Nanobody design against the carrier domain of polyketide synthase 2

The target is the carrier domain of Metarhizium anisopliae polyketide synthase 2: DTTLNRVCAIIAEEVGISVQELSSSQDFQELGIDSLSSLTILSRVREELQLDLESDFFDTHPSFYALQKALCGSE

The starting nanobody, numbered sequentially rather than by an antibody scheme, is: QVQLVESGGGLVQAGGSLRLSCVVSGSIDDTYSMGWYRQAPGKQRELVAAITPSGYPAYVDSVKGRFTISKDNAKKTVYLQMNSLKPEDTADYFCNLRIIRESGADVWGQGTQVTVSS

Co-folded model of the target and the binder:
Amino acid sequence: DTTLNRVCAIIAEEVGISVQELSSSQDFQELGIDSLSSLTILSRVREELQLDLESDFFDTHPSFYALQKALCGSE
Amino acid sequence: QVQLVESGGGLVQAGGSLRLSCVVSGSIDDTYSMGWYRQAPGKQRELVAAITPSGYPAYVDSVKGRFTISKDNAKKTVYLQMNSLKPEDTADYFCNLRIIRESGADVWGQGTQVTVSS
């Protein structure tokens, strides 16, 4: 499993969507990712994957394309 | 209709503890997350802690290790245990319920005041 795949699984679980819905999204706000879910997602990513993403990560990476660029380029 | 009722606020000395409760009344069929926010005078309301339907708790850095969010599904209640309180924790604390998959669909309580004296 890649870092991207692991992060997507966490997002999908915490927001209550499928990974397919997530991977086709151009706007995470439309999926319900907000300050509340961001806090839990980022905390879980830190604890489970040992990956510290900035608290405004989903503000600066608001789409699947942006997420993919951020995580695939930072291996 | 869904309503949130907070309780447990009050005046406490620095270093002390308080437990806030947020009771969900009414019926809700959807999956939801819950959180606690706080607002000090002259400041913007800020998220403090959150808990998702999976039961995963999360905290902002300023309260990690001191605050614990938990839920009791049978009582439809979310708690915020606040230990080692500091004067900078003084604020009006608000419970929030956010329906998953309906962005912007949330419910707020009326707030409960926490005052920490030095």

All structures and binding outcomes described here are predicted by computer, not measured at the bench.

Round 1 changes Tyr56 to Leu and Pro57 to Gly in CDR2, and Arg98 to Ile in CDR3. Predicted binding is greatly reduced. In the starting design, Tyr56 lies against target Arg44, Pro57 grazes target Ser43, and Arg98 forms a salt bridge with target Asp34 while resting on Leu36. The variant cannot be placed reliably on the target. Losing an aromatic ring, losing a charge pair and loosening the backbone could all contribute.

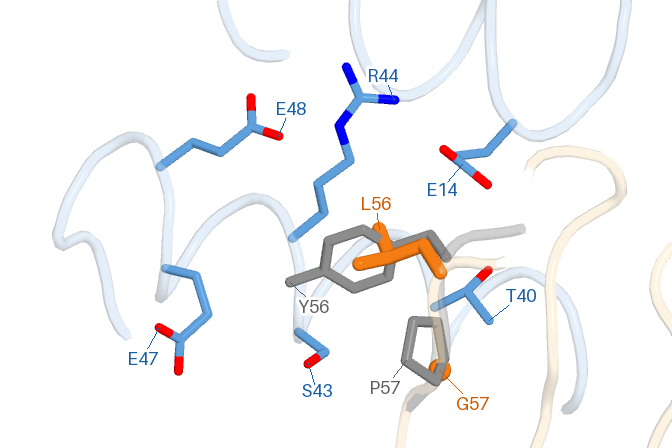
Tyr56 to Leu and Pro57 to Gly, overlaid on the earlier pose near target Ser43 and Arg44, with old side chains gray, new ones orange and target residues blue. Each close-up shows one of several predicted models, with close polar atoms joined by dashes; the text counts only contacts that most of the models share.

Round 2, again from the starting design, changes Ala58 to Met in CDR2 and Arg101 to His in CDR3. Predicted binding is improved, and this becomes the running best. Met58 touches target Leu39 and Thr40, as alanine did. Where Arg101 had no stable partner, His101 hydrogen bonds to the backbone of target Val15 and Leu31. The nanobody shifts, and its Ser54 and Tyr56 gain hydrogen bonds to target Glu14 and Ser43, respectively. The effects of the two edits cannot be separated.

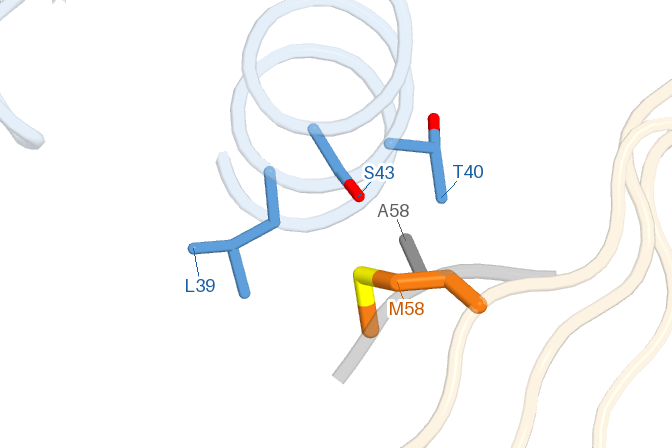
Ala58 to Met beside target Leu39, Thr40 and Ser43.

Round 3 combines Tyr56 to Ile with Arg98 to Ala and Ile100 to Thr in CDR3. Predicted binding is sharply reduced, and no dependable pose emerges. The edits remove a ring lying along target Ser43, Arg44 and Glu47, the charge paired with target Asp34, and a nonpolar side chain against target Val15 and Gly32. Any of these losses may matter.

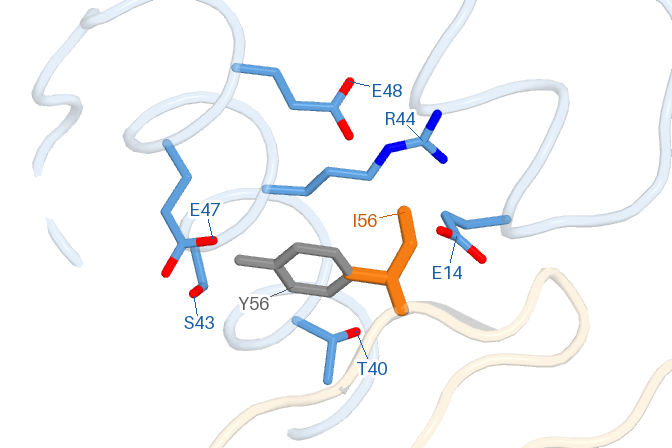
Tyr56 to Ile, overlaid on the earlier pose near target Ser43, Arg44 and Glu47.

Round 4 makes one edit, Tyr56 to Phe. It improves predicted binding and is carried forward. Phenylalanine gives up the tyrosine's hydrogen bonds to target Ser43 and Glu47 but still lies against both, and against Arg44. This stretch of helix appears to reward the flat ring, while the hydroxyl may not repay the cost of leaving water.

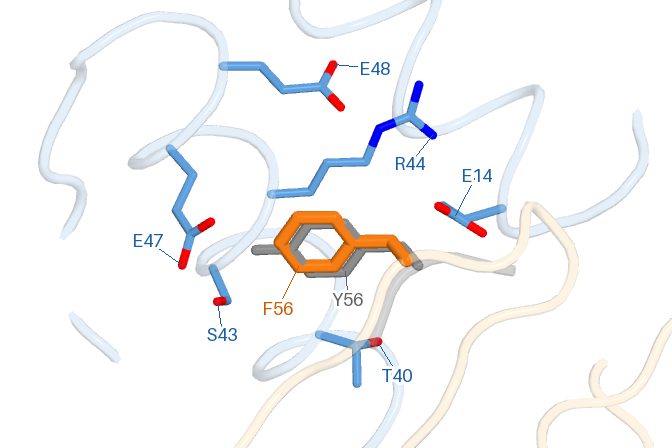
Tyr56 to Phe beside target Ser43, Arg44 and Glu47.

Round 5 changes Thr31 to Asn in CDR1, with Thr52 to Leu and Phe56 to Val in CDR2. The result is a large reduction in predicted binding. Asn31 loses threonine's contact with target Val15 and Gly16. Leu52 still touches target Thr40, but its side chain cannot hydrogen bond to Glu14 as threonine did, and the short Val56 hardly reaches the helix. The pose moves, and binder Ser54 also loses its bonds to target Glu14.

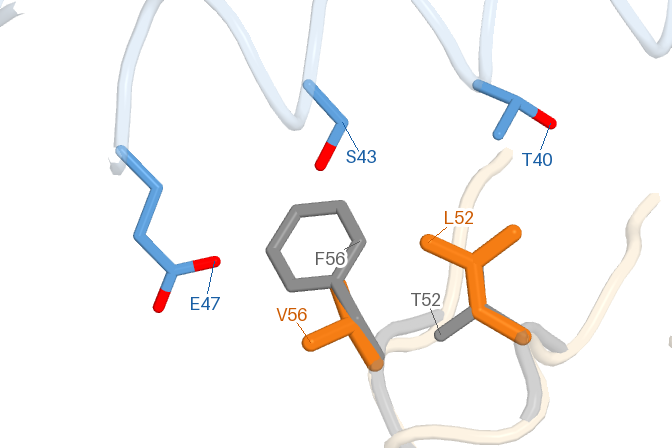
Phe56 to Val and Thr52 to Leu near target Thr40, Ser43 and Glu47, with the old binder overlaid on the new pose.

Round 6 pairs Ser54 to Gly with Phe56 to Val, both in CDR2. Predicted binding is again greatly reduced. Ser54 had hydrogen bonded to target Glu14 and Arg44, and Phe56 had lain along the helix, but neither replacement holds a lasting contact. The nanobody settles differently, and new framework contacts, including its Leu47 against target Ser35 and Leu39, apparently do not compensate.

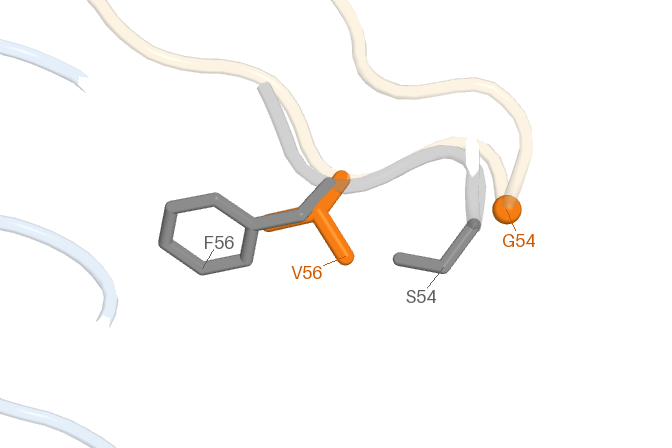
Phe56 to Val and Ser54 to Gly, with the old binder overlaid on the new pose.

Round 7 changes Thr52 to Asn, Met58 back to Ala and, in CDR3, Glu102 to Ser. Predicted binding is improved, giving a new running best. Asn52 keeps the hydrogen bond to target Glu14 and the contact with Thr40. Ala58 retains target Leu39 but not Thr40, and position 102 has no regular partner before or after. In the shifted pose, binder Leu47 meets target Ser35 and Leu39, and binder Ala50 meets target Leu36. The smaller residue at 58 may allow this fit, though it is not tested alone.

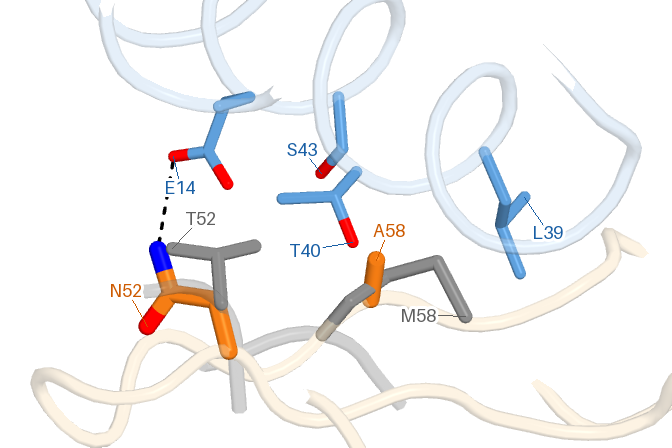
Thr52 to Asn and Met58 to Ala beside target Glu14, Leu39 and Thr40.

Round 8 brings Ser33 to Ala in CDR1, along with Ile100 to Gln and His101 to Thr. Together they reduce predicted binding. Ala33 touches target Leu36 just as serine did, but positions 100 and 101 lose their light contact around target Val15 and Gly16. Polar glutamine may suit that patch less well than isoleucine.

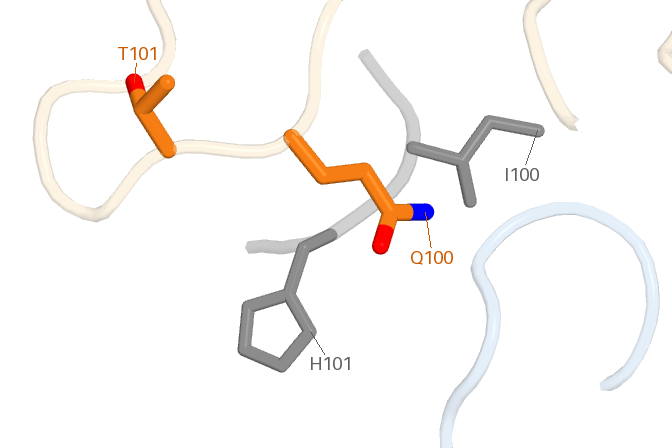
Ile100 to Gln and His101 to Thr, with the old binder overlaid on the new pose.

Round 9 changes Asn52 to Ser, Ile100 to Arg and Ser102 to Arg. Predicted binding is strongly reduced. Ser52 still hydrogen bonds to target Glu14, although it no longer nestles against it. Arg100 makes fuller contact with target Val15 and Gly16 than isoleucine did, and Arg102 finds no stable partner. These contacts do not explain so large a loss.

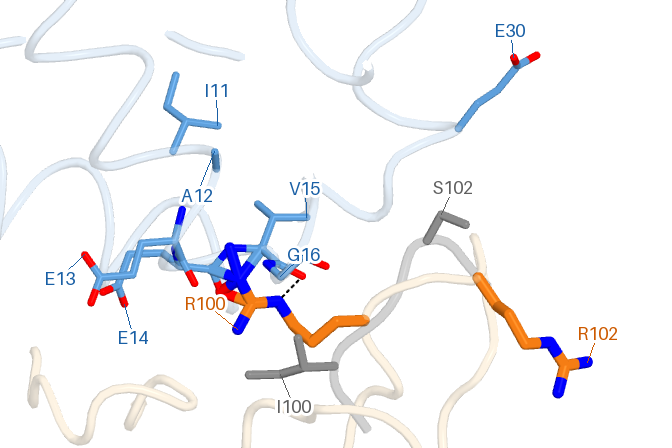
Ile100 to Arg and Ser102 to Arg near target Glu14, Val15 and Gly16.

Round 10 pairs Phe56 to Val with His101 to Arg, and predicted binding is greatly reduced. Phenylalanine had spanned target Thr40, Ser43, Arg44 and Glu47, whereas valine only brushes Arg44. Arg101, like histidine, skims target Val15 and Gly16. The missing ring is the more visible cause, but the arginine may contribute.

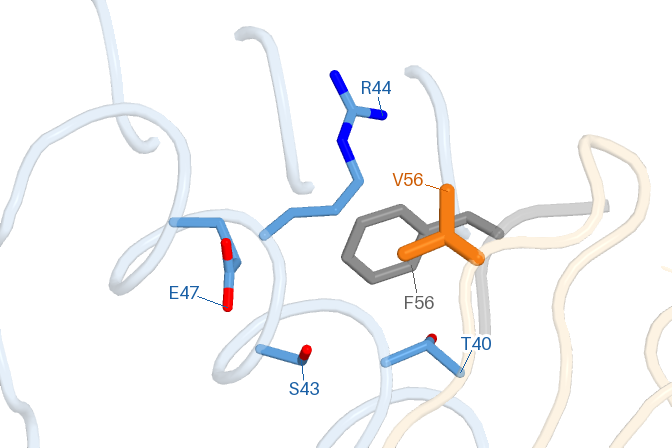
Phe56 to Val beside target Thr40, Ser43, Arg44 and Glu47.

Round 11 tries Ser33 to Thr, Phe56 to Tyr and, in CDR2, Tyr59 to Trp. Predicted binding is essentially unchanged, so the running best stands. Thr33 keeps the contact with target Leu36, and Trp59, despite its size, still only grazes target Leu39. Tyr56 covers less of the helix than phenylalanine but holds target Arg44 and Glu47, which suggests that either ring can serve in this setting.

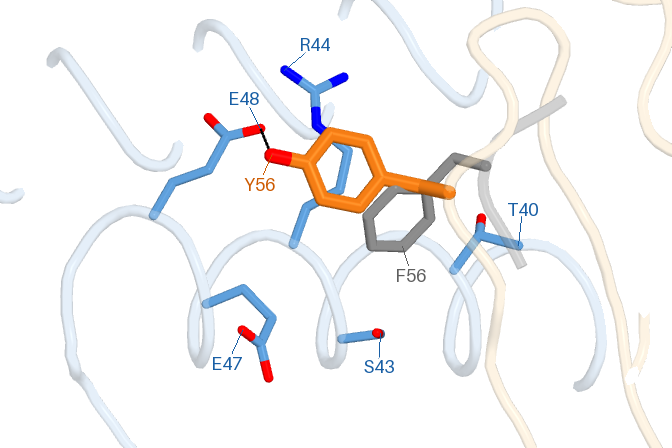
Phe56 to Tyr beside target Ser43, Arg44 and Glu47.

Round 12 changes Phe56 to Ala and Arg98 to Gln. Predicted binding is reduced by a wide margin. Ala56 loses the ring's hold on the target helix. Gln98 replaces the salt bridge to target Asp34 with a hydrogen bond and no longer rests on Leu36. A neutral amide is probably a weaker partner for that carboxylate, though the two losses cannot be weighed separately.

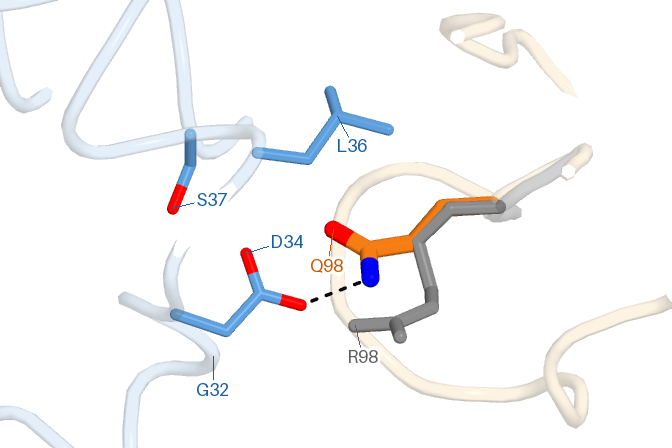
Arg98 to Gln beside target Asp34 and Leu36.

Round 13 changes only Asn52 to Thr, restoring the starting residue. This greatly reduces predicted binding. Threonine still sits against target Glu14 and Thr40, but the hydrogen bond to Glu14 disappears, and framework Val60 loses touch with target Leu39. Threonine made that bond before round 7, so the longer reach of asparagine may matter particularly in the pose adopted since.

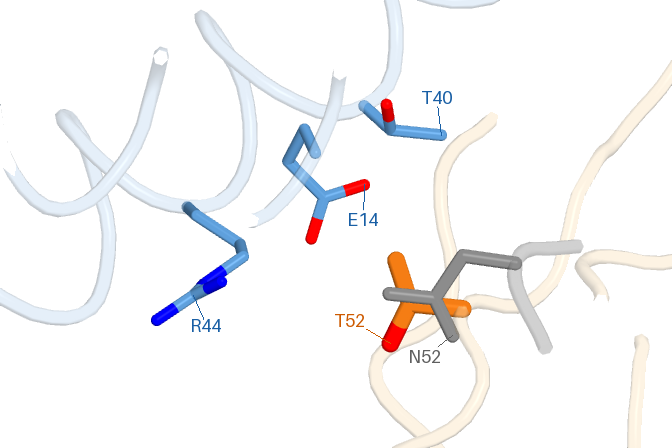
Asn52 to Thr beside target Glu14, Thr40 and Arg44.

Round 14 makes the single CDR1 edit Met34 to Val. It leaves predicted binding about unchanged and is not kept. Either residue has only marginal contact with target Leu36, consistent with a position that usually faces into the nanobody core. Binder Ala50 and Asn52 lose some packing, at no evident cost.

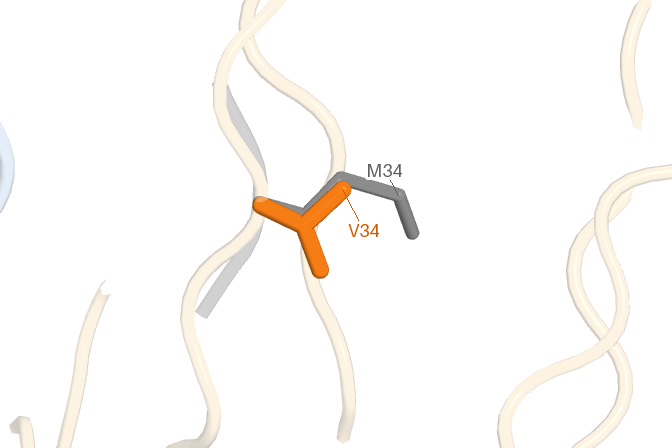
Met34 to Val, with no target residue near enough to show.

Round 15 combines Ser33 to Ala, Met34 to Val and His101 to Thr. Predicted binding is improved, and all three enter the running best. The contacts offer no explanation: binder positions 33 and 50 lose steady contact with target Leu36, while Val34 and Thr101 stay at the fringe of the interface. Round 8 shared two of these edits, so the difference lies in keeping Ile100, adding Val34, or both.

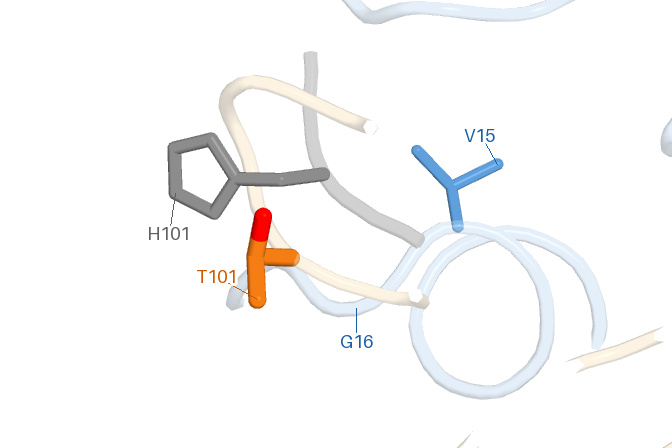
His101 to Thr beside target Val15 and Gly16.

Round 16 changes Val34 to Glu and Gly35 to Arg in CDR1, plus Ile100 to Arg. Predicted binding is severely reduced, with no trustworthy pose. Val34 and Gly35 had lightly touched target Leu36, and Ile100 had skimmed target Glu13 through Gly16. Charged, bulkier side chains may disturb the nanobody's fold or fit poorly beside the target's leucine.

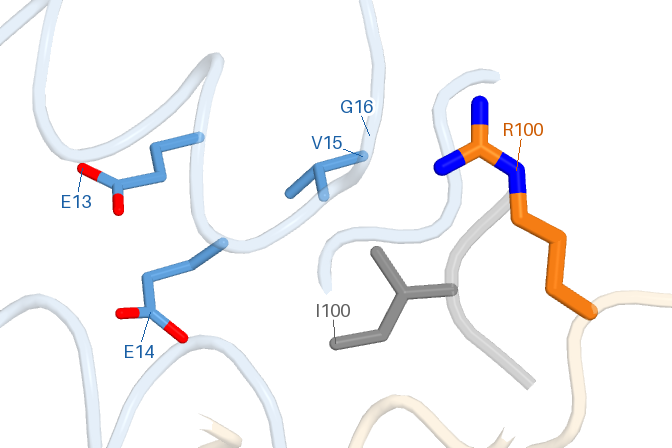
Ile100 to Arg, overlaid on the earlier pose near target Glu13, Glu14, Val15 and Gly16.

Round 17 pairs Asp30 to Ser in CDR1 with Asn52 to Thr. Predicted binding is reduced. Neither residue at 30 engages the target steadily. Thr52 keeps target Thr40 but loses both the hydrogen bond and the packing with Glu14, and binder Arg98 slips off target Leu36. Taken with round 13, this points to position 52.

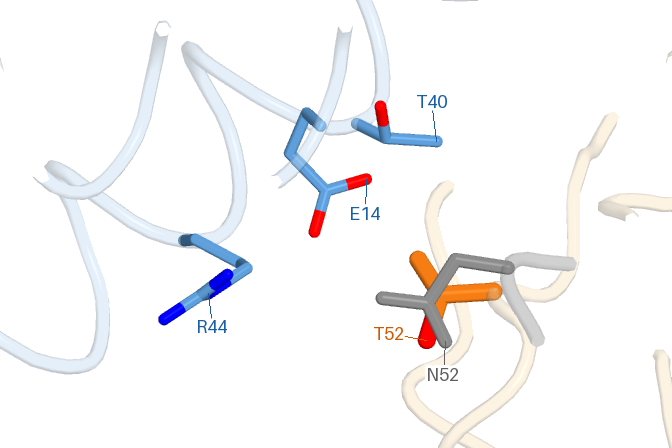
Asn52 to Thr near target Glu14, Thr40 and Arg44.

The best design overall comes from round 15, with predicted binding greatly improved over the start. It carries Ser33 to Ala, Met34 to Val, Thr52 to Asn, Tyr56 to Phe, Arg101 to Thr and Glu102 to Ser, and its interface is modelled with confidence.

Its sequence is: QVQLVESGGGLVQAGGSLRLSCVVSGSIDDTYAVGWYRQAPGKQRELVAAINPSGFPAYVDSVKGRFTISKDNAKKTVYLQMNSLKPEDTADYFCNLRIITSSGADVWGQGTQVTVSS

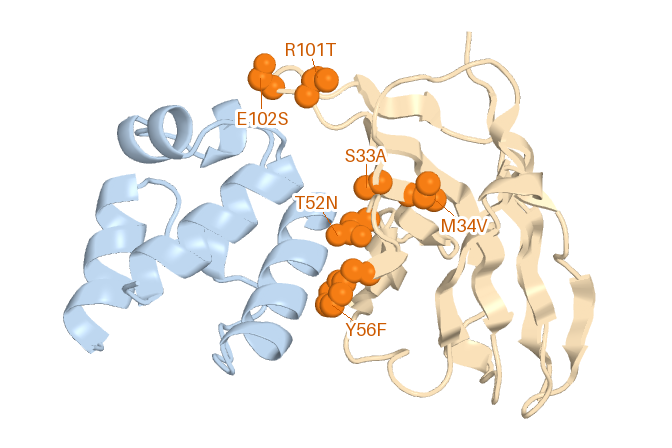
The whole final complex, with the target pale blue, the binder pale orange and side chains that differ from the start as orange spheres.

The predictions favor a binder anchored at positions 52, 56 and 98. At 52 they prefer asparagine, whose amide can hydrogen bond to target Glu14 while lying against Thr40. At 56 they prefer an aromatic ring across target Ser43, Arg44 and Glu47, with phenylalanine ahead of tyrosine in the direct comparison. At 98 they favor arginine, paired with target Asp34 and resting on Leu36, although it is only ever replaced together with the ring at 56. Binder Leu47, Ala58 and Val60 add a nonpolar surface around target Leu39. Framework Lys64 remains near the like charge of target Arg46, with untested effect.

The predictions argue against aliphatic residues at 56, threonine at 52 in the final pose, and neutral residues at 98. Every variant with a polar or charged replacement for Ile100 also has reduced predicted binding, as does the one with charges at binder positions 34 and 35, though none of those edits is tested alone.